Target, a PEGA domain-containing protein from Myxococcus: MARAREMMAGAQSTSGDVALRCDPDDAEVYLDGVLQGLCSDYSGSPRGLTLGTGLHQIEVKKRGYWPYTTYYEPSGARARLTIQLRSSESVPGGSTP

Starting binder, a nanobody (VHH) numbered sequentially along its chain: QVQLVESGGGLVQAGGSLRLSCAASGFTGNIIVMAWYRQAPGKEREWVAAISSRSGLTRYADSVKGRFTISRDNAKNTVYLQMNSLKPEDTAVYYCNVADLSRGGDIYNYWGQGTQVTVSA

This is the structural model for those sequences.
């Protein structure tokens, strides 16, 4: 019983980072609404996008493309997020990257 | 394999309520976030609400705060969206989204087929 609670407590609050692989890679990255830079700045070589604890909004935007929004809560290990932006001239459909 | 099945959409008058459900199955990784998005005709898809599968923390778009509630049932791998005080502006196809963290560290996003919500004046 004590071990199960300790394990659960140890997993409750975590910071970390996420490596971004975007196409196009010069798209702008927003974290919780705040501009961070370009996707290429956070490729994971050497650094990813640094996140504090909690559930964070990541947006990736470039003129001429539909905006991409996702949510992520870090778990301690680095994760990788691959984003392919859709051109705003593309036909909207049931398929989504 | 991976399946997301939305249900609960329909026609409702303004001021009414609907509850959407999305059942997730076939995942081999670790579901980390479940979310709802919507797309009205001629508009880009917009985010509505998200919930962390680990912590239960929630986030809402400003347009739905106080009216919509996202929740989950861990035993059923199901996410819900309770929609109250519906407005004609909420008319859209609502999509379930699941973020899965693979054992290799890649985040994959999966989408349901969508369920139509129509709010009449």
């Amino acid at each position: 019983m004590a071990r199960a609670r300790e394990m659960m407590a140890g997993a409750q609050s975590t910071s970390g980072d996420v490596a971004l692989r975007c196409d196009p890679d010069d798209a702008e990255v927003y974290l919780d609404g705040v501009l961070q830079g370009l996707c290429s700045d956070y490729s994971g070589s050497p650094r990813g996008l640094t996140l504090g604890t909690g559930l964070h909004q990541i947006e990736v935007k470039k003129r001429g493309y539909w905006p991409y929004t996702t949510y992520y809560e870090p778990s301690g290990a680095r994760a990788r997020l691959t984003i392919q932006l859709r051109s705003s001239e593309s036909v909207p459909g049931g398929s989504t990257p | 394999q991976v399946q997301l099945v939305e249900s609960g959409g329909g026609l409702v008058q303004a001021g009414g309520s609907l509850r959407l459900s999305c059942a997730a199955s076939g995942f081999t990784g670790n579901i980390i976030v479940m979310a709802w998005y919507r797309q009205a005709p001629g508009k880009e898809r917009e985010w509505v609400a998200a919930i962390s599968s680990r912590s239960g923390l929630t986030r809402y778009a400003d347009s739905v705060k106080g009216r919509f509630t996202i929740s989950r049932d861990n035993a059923k791998n199901t996410v819900y969206l309770q929609m109250n005080s519906l407005k004609p502006e909420d008319t859209a196809v609502y999509y379930c989204n699941v973020a899965d963290l693979s054992r290799g560290g890649d985040i994959y996003n999966y989408w349901g087929q969508g369920t139509q919500v129509t709010v009449s004046a």

The site centers on the target strand from Tyr68 to Tyr72, along with Ala79 to Leu81 and nearby loop residues such as Leu55 and Glu73. The binder's CDR1 and framework cover the tyrosine-rich strand, its CDR2 faces target Leu55 and Glu73, and its CDR3 runs alongside target Arg80. All structures and binding effects described here are computed rather than measured. Each step alters the incumbent, the best design so far, and is judged against it.

Step 1 introduces I107D, which the calculations indicate strongly disfavors complex formation. In the incumbent, CDR3 residue Ile107 nestles among target Tyr72, Ala79 and Leu81 and forms a backbone hydrogen bond with target Arg80. The aspartate variant cannot be placed reliably on the target, probably because a short, charged side chain is costly to bury in this hydrophobic patch. The starting design remains the incumbent.

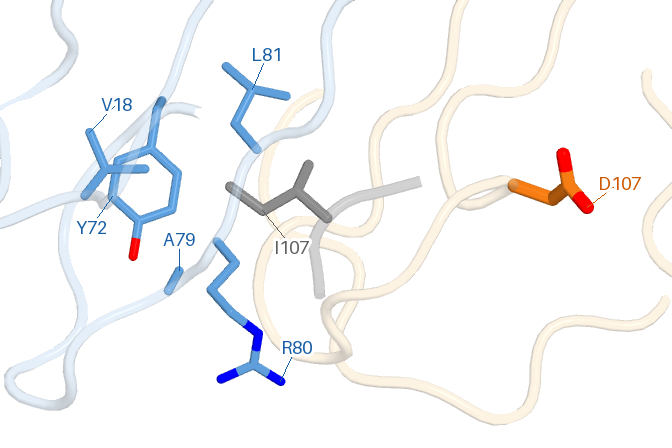
I107D overlaid on the earlier pose near target Tyr72, Ala79, Arg80 and Leu81, with the old side chain gray, the new one orange and target residues blue. These views use one predicted model apiece and draw its polar contacts as dashes; the text counts only contacts that most of the models share.

In step 2, the paired change S52T and T58L is predicted to hurt binding severely. Within CDR2, Ser52 hydrogen-bonds to target Glu73, while Thr58 only grazes target Leu55. No dependable complex emerges for the variant. Threonine keeps a hydroxyl, but its added methyl group may crowd the contact with Glu73; the two substitutions cannot be separated, and both are dropped.

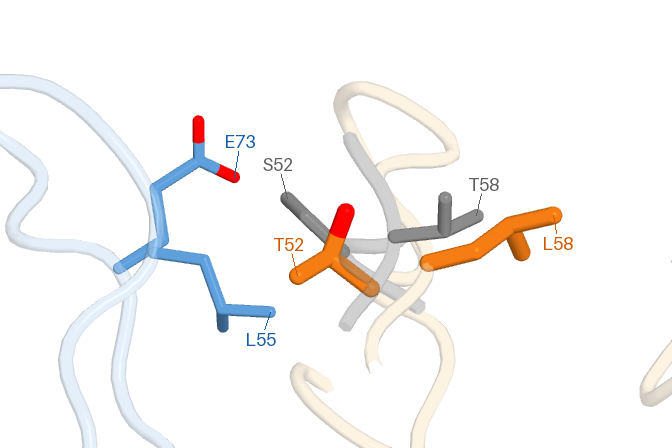
S52T and T58L, shown with target Leu55 and Glu73.

Step 3 combines L57I and R59I in CDR2 and weakens predicted affinity. Binder position 57 shifts its contact from target Gly54 to target Leu55. Ile59 still lies against target Leu55 and Tyr71, but lacks the arginine's salt bridge to target Asp32 and its hydrogen bond to the Leu55 backbone. Losing these polar contacts is a plausible cause, though neither substitution is tested alone. The incumbent stands.

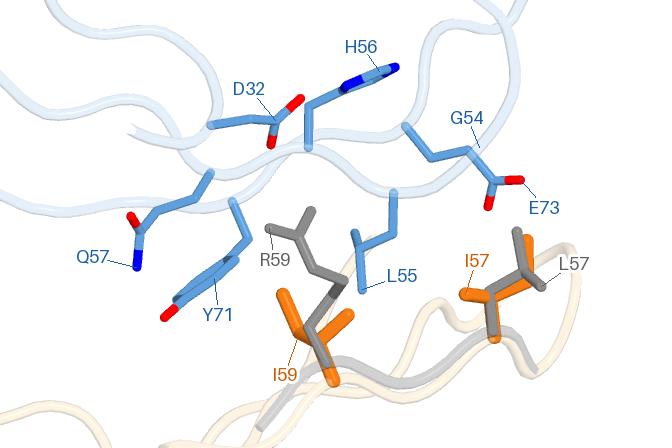
L57I and R59I, shown with target Asp32, Gly54, Leu55 and Tyr71.

With Y108G in step 4, the binder may well bind more avidly, according to the prediction. Neither tyrosine nor glycine at this CDR3 position makes a persistent contact with the target, so the contacts do not explain the gain. Glycine might let the loop settle more easily around neighboring Ile107. The variant becomes the incumbent.

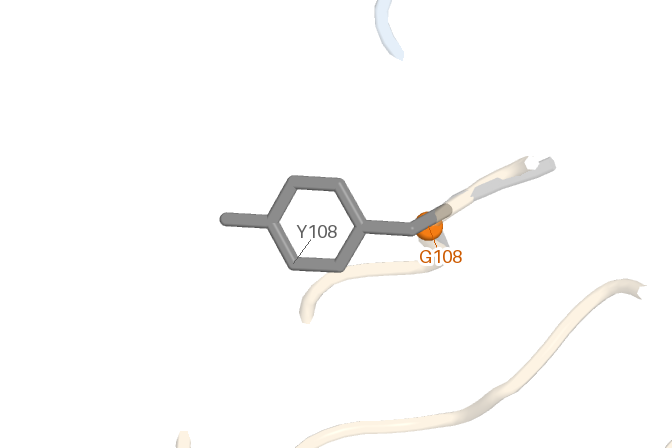
Y108G, with no target residue close enough to be drawn.

Predicted binding after G105K, in step 5, is tentatively reduced. Lys105 in CDR3 preserves the glycine's backbone hydrogen bond with target Arg80, but brings a positive charge close to that arginine. Repulsion may contribute, as may the loss of glycine's flexibility. Binder Asn109 gains packing against target Tyr68, which does not compensate, and Gly105 is retained.

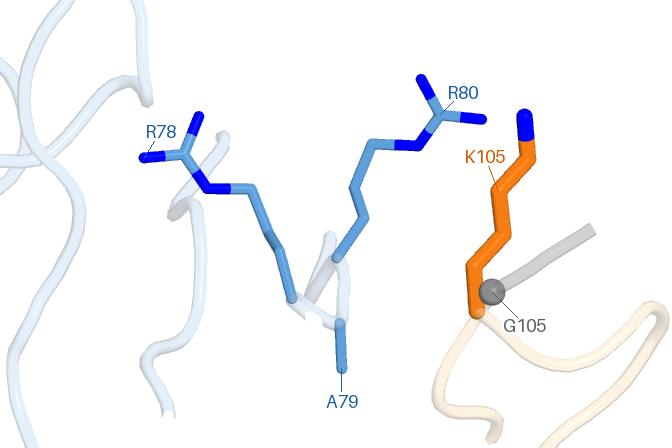
G105K, shown with target Arg78, Ala79 and Arg80.

For step 6, the calculations indicate that D106V disfavors complex formation. Asp106 in CDR3 forms a salt bridge with target Arg80, whereas the short, nonpolar valine hardly reaches it. Weaker engagement of the arginine probably accounts for the decline, despite a new contact between binder Trp111 and target Pro97. The substitution is discarded.

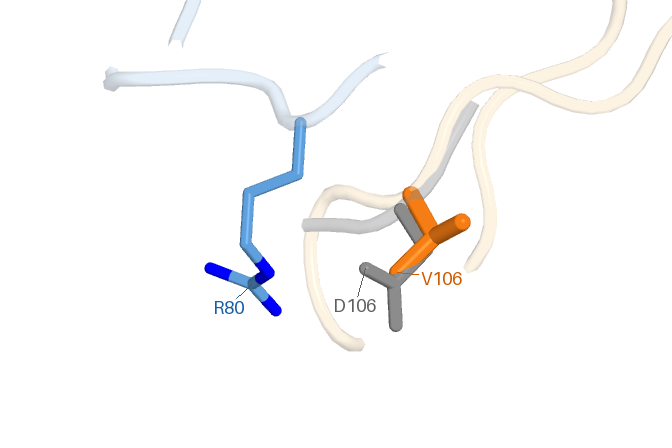
D106V, shown with target Arg80.

The G105P change in step 7 is expected to hurt binding greatly. Pro105 keeps a backbone hydrogen bond with target Arg80 and adds packing against target Ala79 and Arg80, while binder Glu44 gains contact with target Pro67. These contacts do not account for the loss. Since lysine also fares worse here, the loop may need a backbone shape that glycine adopts easily and rigid proline resists. The incumbent is unchanged.

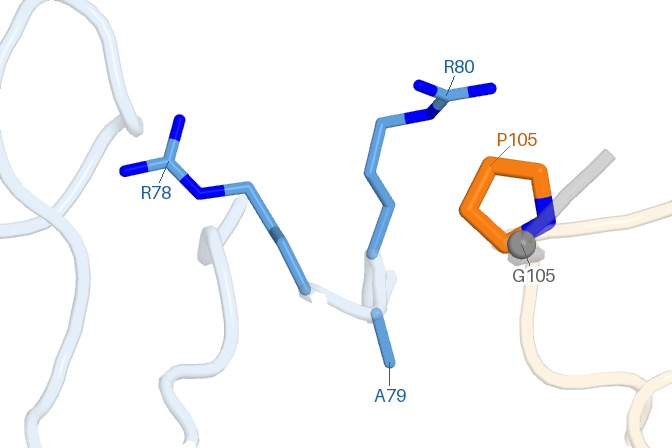
G105P, shown with target Arg78, Ala79 and Arg80.

Step 8, D106H, leaves predicted affinity about as it is. The salt bridge disappears, but the histidine rests against target Arg80, and binder Arg45 picks up a contact with target Pro97. Set beside valine, this suggests that position 106 needs substantial contact with the arginine, which a flat ring can supply in place of a negative charge. With no clear gain, Asp106 stays.

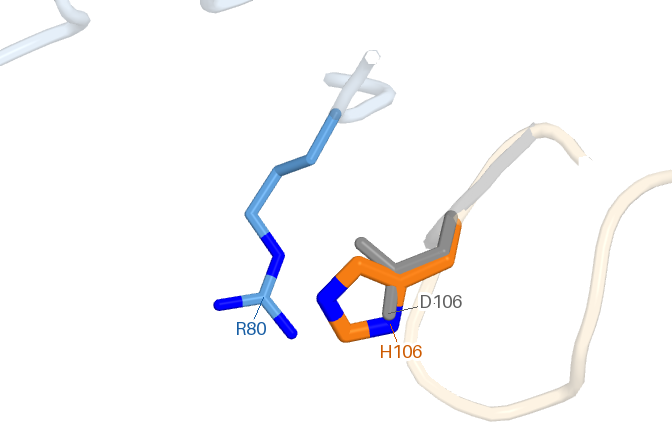
D106H beside target Arg80, with the old binder overlaid on the new pose.

With S52N in step 9, the modelled binder may well bind far less avidly. The serine's hydrogen bond to target Glu73 is part of the incumbent's interface, but the variant has no trustworthy binding pose. Asparagine can also donate hydrogen bonds, so the problem is more likely its size or geometry, a reading consistent with the threonine variant of step 2. Ser52 is kept.

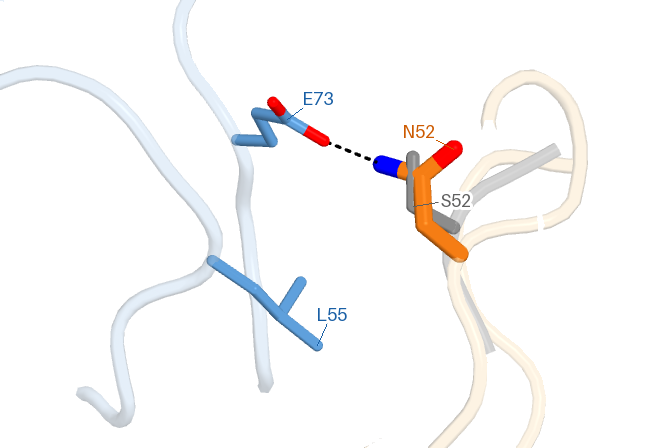
S52N, shown with target Leu55 and Glu73.

After I32V and I107T together, in step 10, binding is tentatively predicted to be much reduced. Ile32 in CDR1 and Ile107 in CDR3 both lean on target Tyr72, and the variant yields no credible complex. Each replacement is smaller, and threonine adds a hydroxyl facing target Ala79 and Leu81. Poorer hydrophobic packing is a reasonable inference, although the blame cannot be apportioned. Both isoleucines remain.

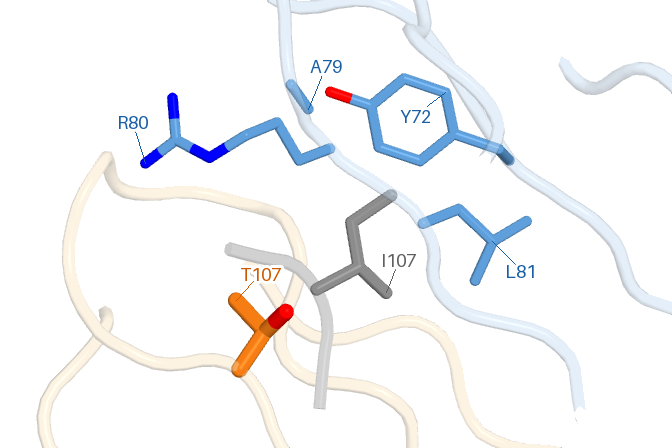
I107T overlaid on the earlier pose near target Tyr72, Ala79, Arg80 and Leu81.

In step 11, the calculations indicate that I107Q strongly disfavors complex formation. The isoleucine's fit against target Tyr72, Ala79 and Leu81 again gives way to an uncertain pose. Glutamine is uncharged and longer than aspartate or threonine, so polarity, the property all three share, is the likeliest liability at this position. The substitution is rejected.

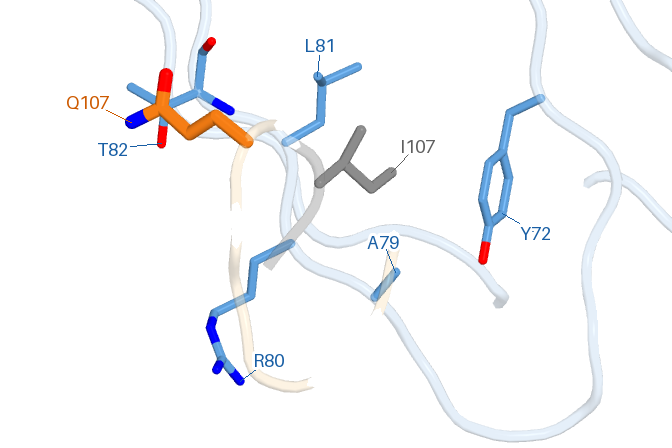
I107Q overlaid on the earlier pose near target Tyr72, Ala79, Arg80 and Leu81.

Step 12 pairs S52R with G105Q, a change predicted to hurt binding severely. The original residues hydrogen-bond to target Glu73 and to the target Arg80 backbone, respectively, and without them no reliable arrangement is found. Arginine could in principle pair with the glutamate, but may be too bulky for the serine's space. Other replacements at each position already score poorly alone, so either substitution could be responsible, and neither is adopted.

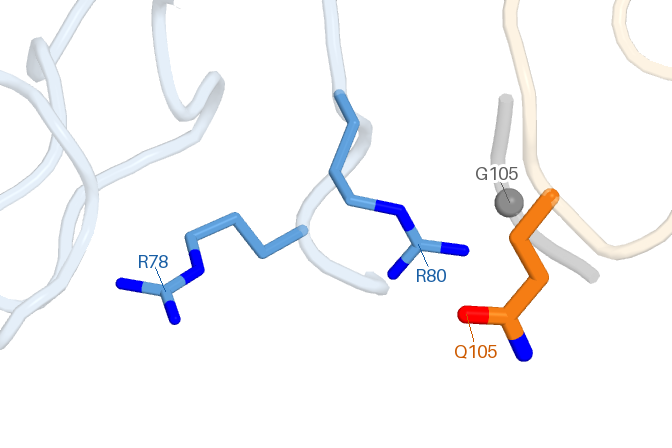
G105Q overlaid on the earlier pose near target Arg78 and Arg80.

The combination of R59F and G105F in step 13 sharply weakens predicted affinity. In the incumbent, Arg59 lies along target Leu55 and Tyr71 and hydrogen-bonds to the Leu55 backbone, while Gly105 pairs with the target Arg80 backbone. The variant's placement is unresolved. A phenyl ring cannot reproduce the arginine's hydrogen bond and may constrain the loop at position 105, but the individual effects are unknown. The incumbent holds.

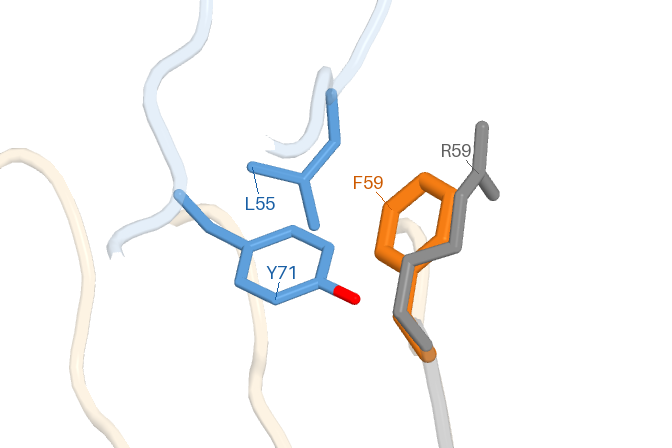
R59F overlaid on the earlier pose near target Leu55 and Tyr71.

With V33I in step 14, the binder is expected to bind much as before. Val33 in CDR1 contacts target Leu55 and Tyr71, whereas the isoleucine contacts target Tyr71 and Tyr72; binder Arg54 also gains a salt bridge to target Glu73. One hydrophobic contact seems to be traded for another, suggesting that either branched side chain fits. Val33 is retained.

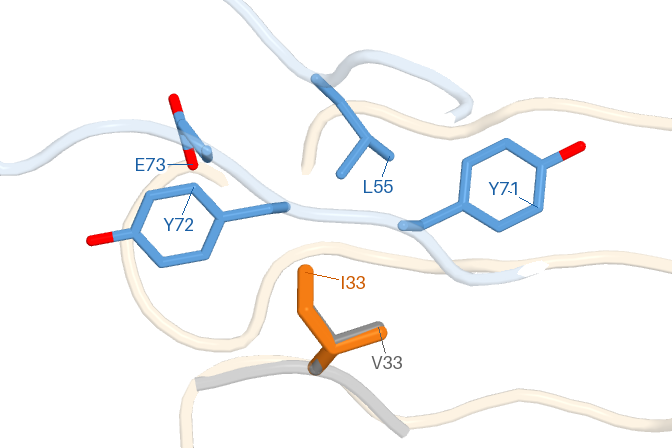
V33I, shown with target Leu55, Tyr71, Tyr72 and Glu73.

Predicted binding after N30S and L57E, in step 15, is tentatively improved. Position 30 in CDR1 has no lasting target contact with either residue. In CDR2, Leu57 rested on target Gly54, while Glu57 lies against target Leu55 and hydrogen-bonds to its backbone. Binder Arg54 also gains a hydrogen bond to target Ser75, and binder Ile107 reaches target Val18. The glutamate offers a plausible explanation, but its effect is not isolated. Both substitutions enter the incumbent.

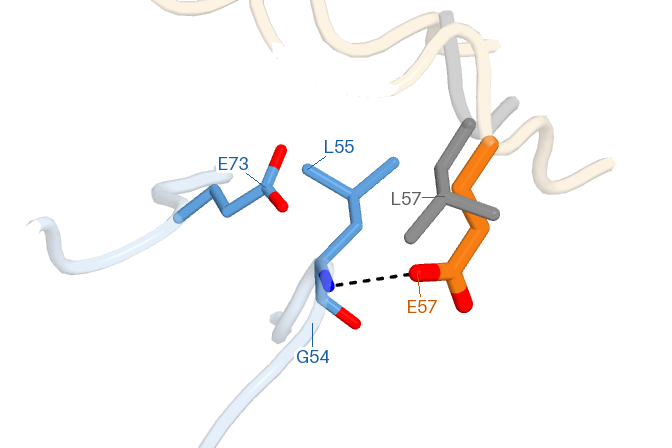
L57E, shown with target Gly54, Leu55 and Glu73.

For step 16, the calculations indicate that D106G disfavors complex formation. The salt bridge to target Arg80 is lost, and glycine makes only marginal contact there. This resembles the valine result and supports the inference that position 106 must engage the arginine, as aspartate and histidine do. Asp106 is kept.

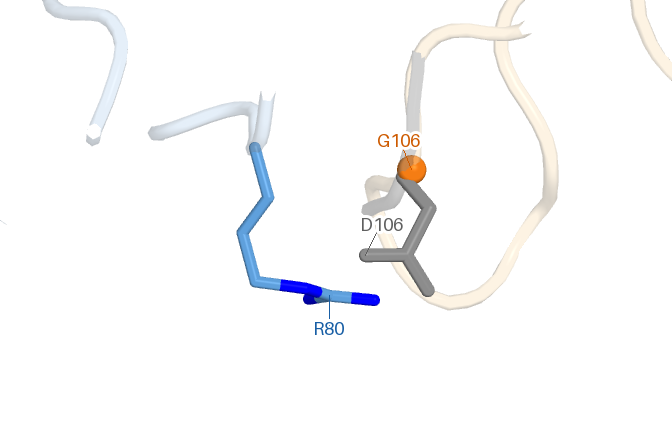
D106G, shown with target Arg80.

The R54S change in step 17 is predicted to hurt binding. Arg54 in CDR2 hydrogen-bonds to the target Glu73 backbone and to target Ser75, against which it also rests; the serine merely brushes Glu73. Elsewhere, binder Ile107 loses target Val18 and binder Asn109 loses its hydrogen bond to target Thr70, although binder Leu101 gains contact with target Ala79. Serine is probably too short to secure this target loop, and Arg54 stays.

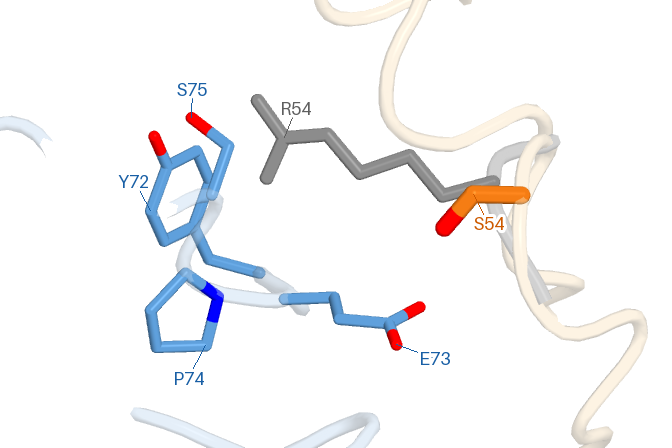
R54S, shown with target Tyr72, Glu73, Pro74 and Ser75.

Step 18, A99V, improves predicted affinity. Ala99 in CDR3 only skims target Tyr71, while the valine lightly touches target Thr70, Tyr71 and Tyr72. Its extra methyl groups may fill space over the strand, though such faint contacts explain the gain only in part. The variant becomes the incumbent.

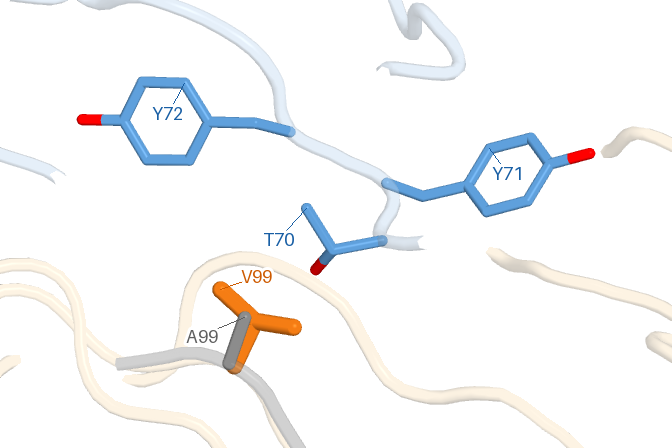
A99V, shown with target Thr70, Tyr71 and Tyr72.

The best design overall carries N30S, L57E, A99V and Y108G. It is predicted to bind far better than the starting nanobody, and its interface is modelled with confidence.

Final sequence: QVQLVESGGGLVQAGGSLRLSCAASGFTGSIIVMAWYRQAPGKEREWVAAISSRSGETRYADSVKGRFTISRDNAKNTVYLQMNSLKPEDTAVYYCNVVDLSRGGDIGNYWGQGTQVTVSA

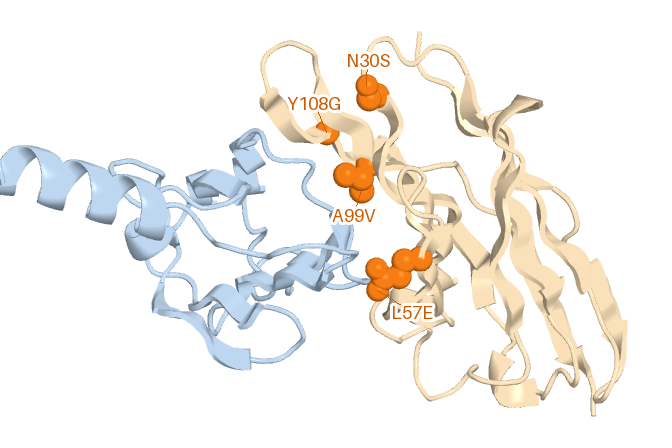
The final complex, with the target pale blue, the binder pale orange and side chains that differ from the start as orange spheres.

The predictions favor a binder that covers target Tyr71 and Tyr72 with nonpolar side chains. Ile107 is central, filling the patch formed by target Val18, Tyr72, Ala79 and Leu81, and is joined over the tyrosines by binder Ile32, Trp47, Ala50, Val99 and either valine or isoleucine at 33. Beside target Arg80, the preferred CDR3 has glycine at 105 and aspartate, or comparably histidine, at 106; glycine is also favored over tyrosine at 108. In CDR2, the predictions favor a small hydroxyl at 52 for target Glu73 and a long arginine at 54 for the Glu73 to Ser75 loop. Glu57 and Arg59 both hydrogen-bond to the target Leu55 backbone, although the evidence for them comes only from paired substitutions. The changes to avoid are polar residues at 107, larger residues at 52, replacement of Gly105, particularly by proline, and side chains at 54 or 106 that fall short of their target partners.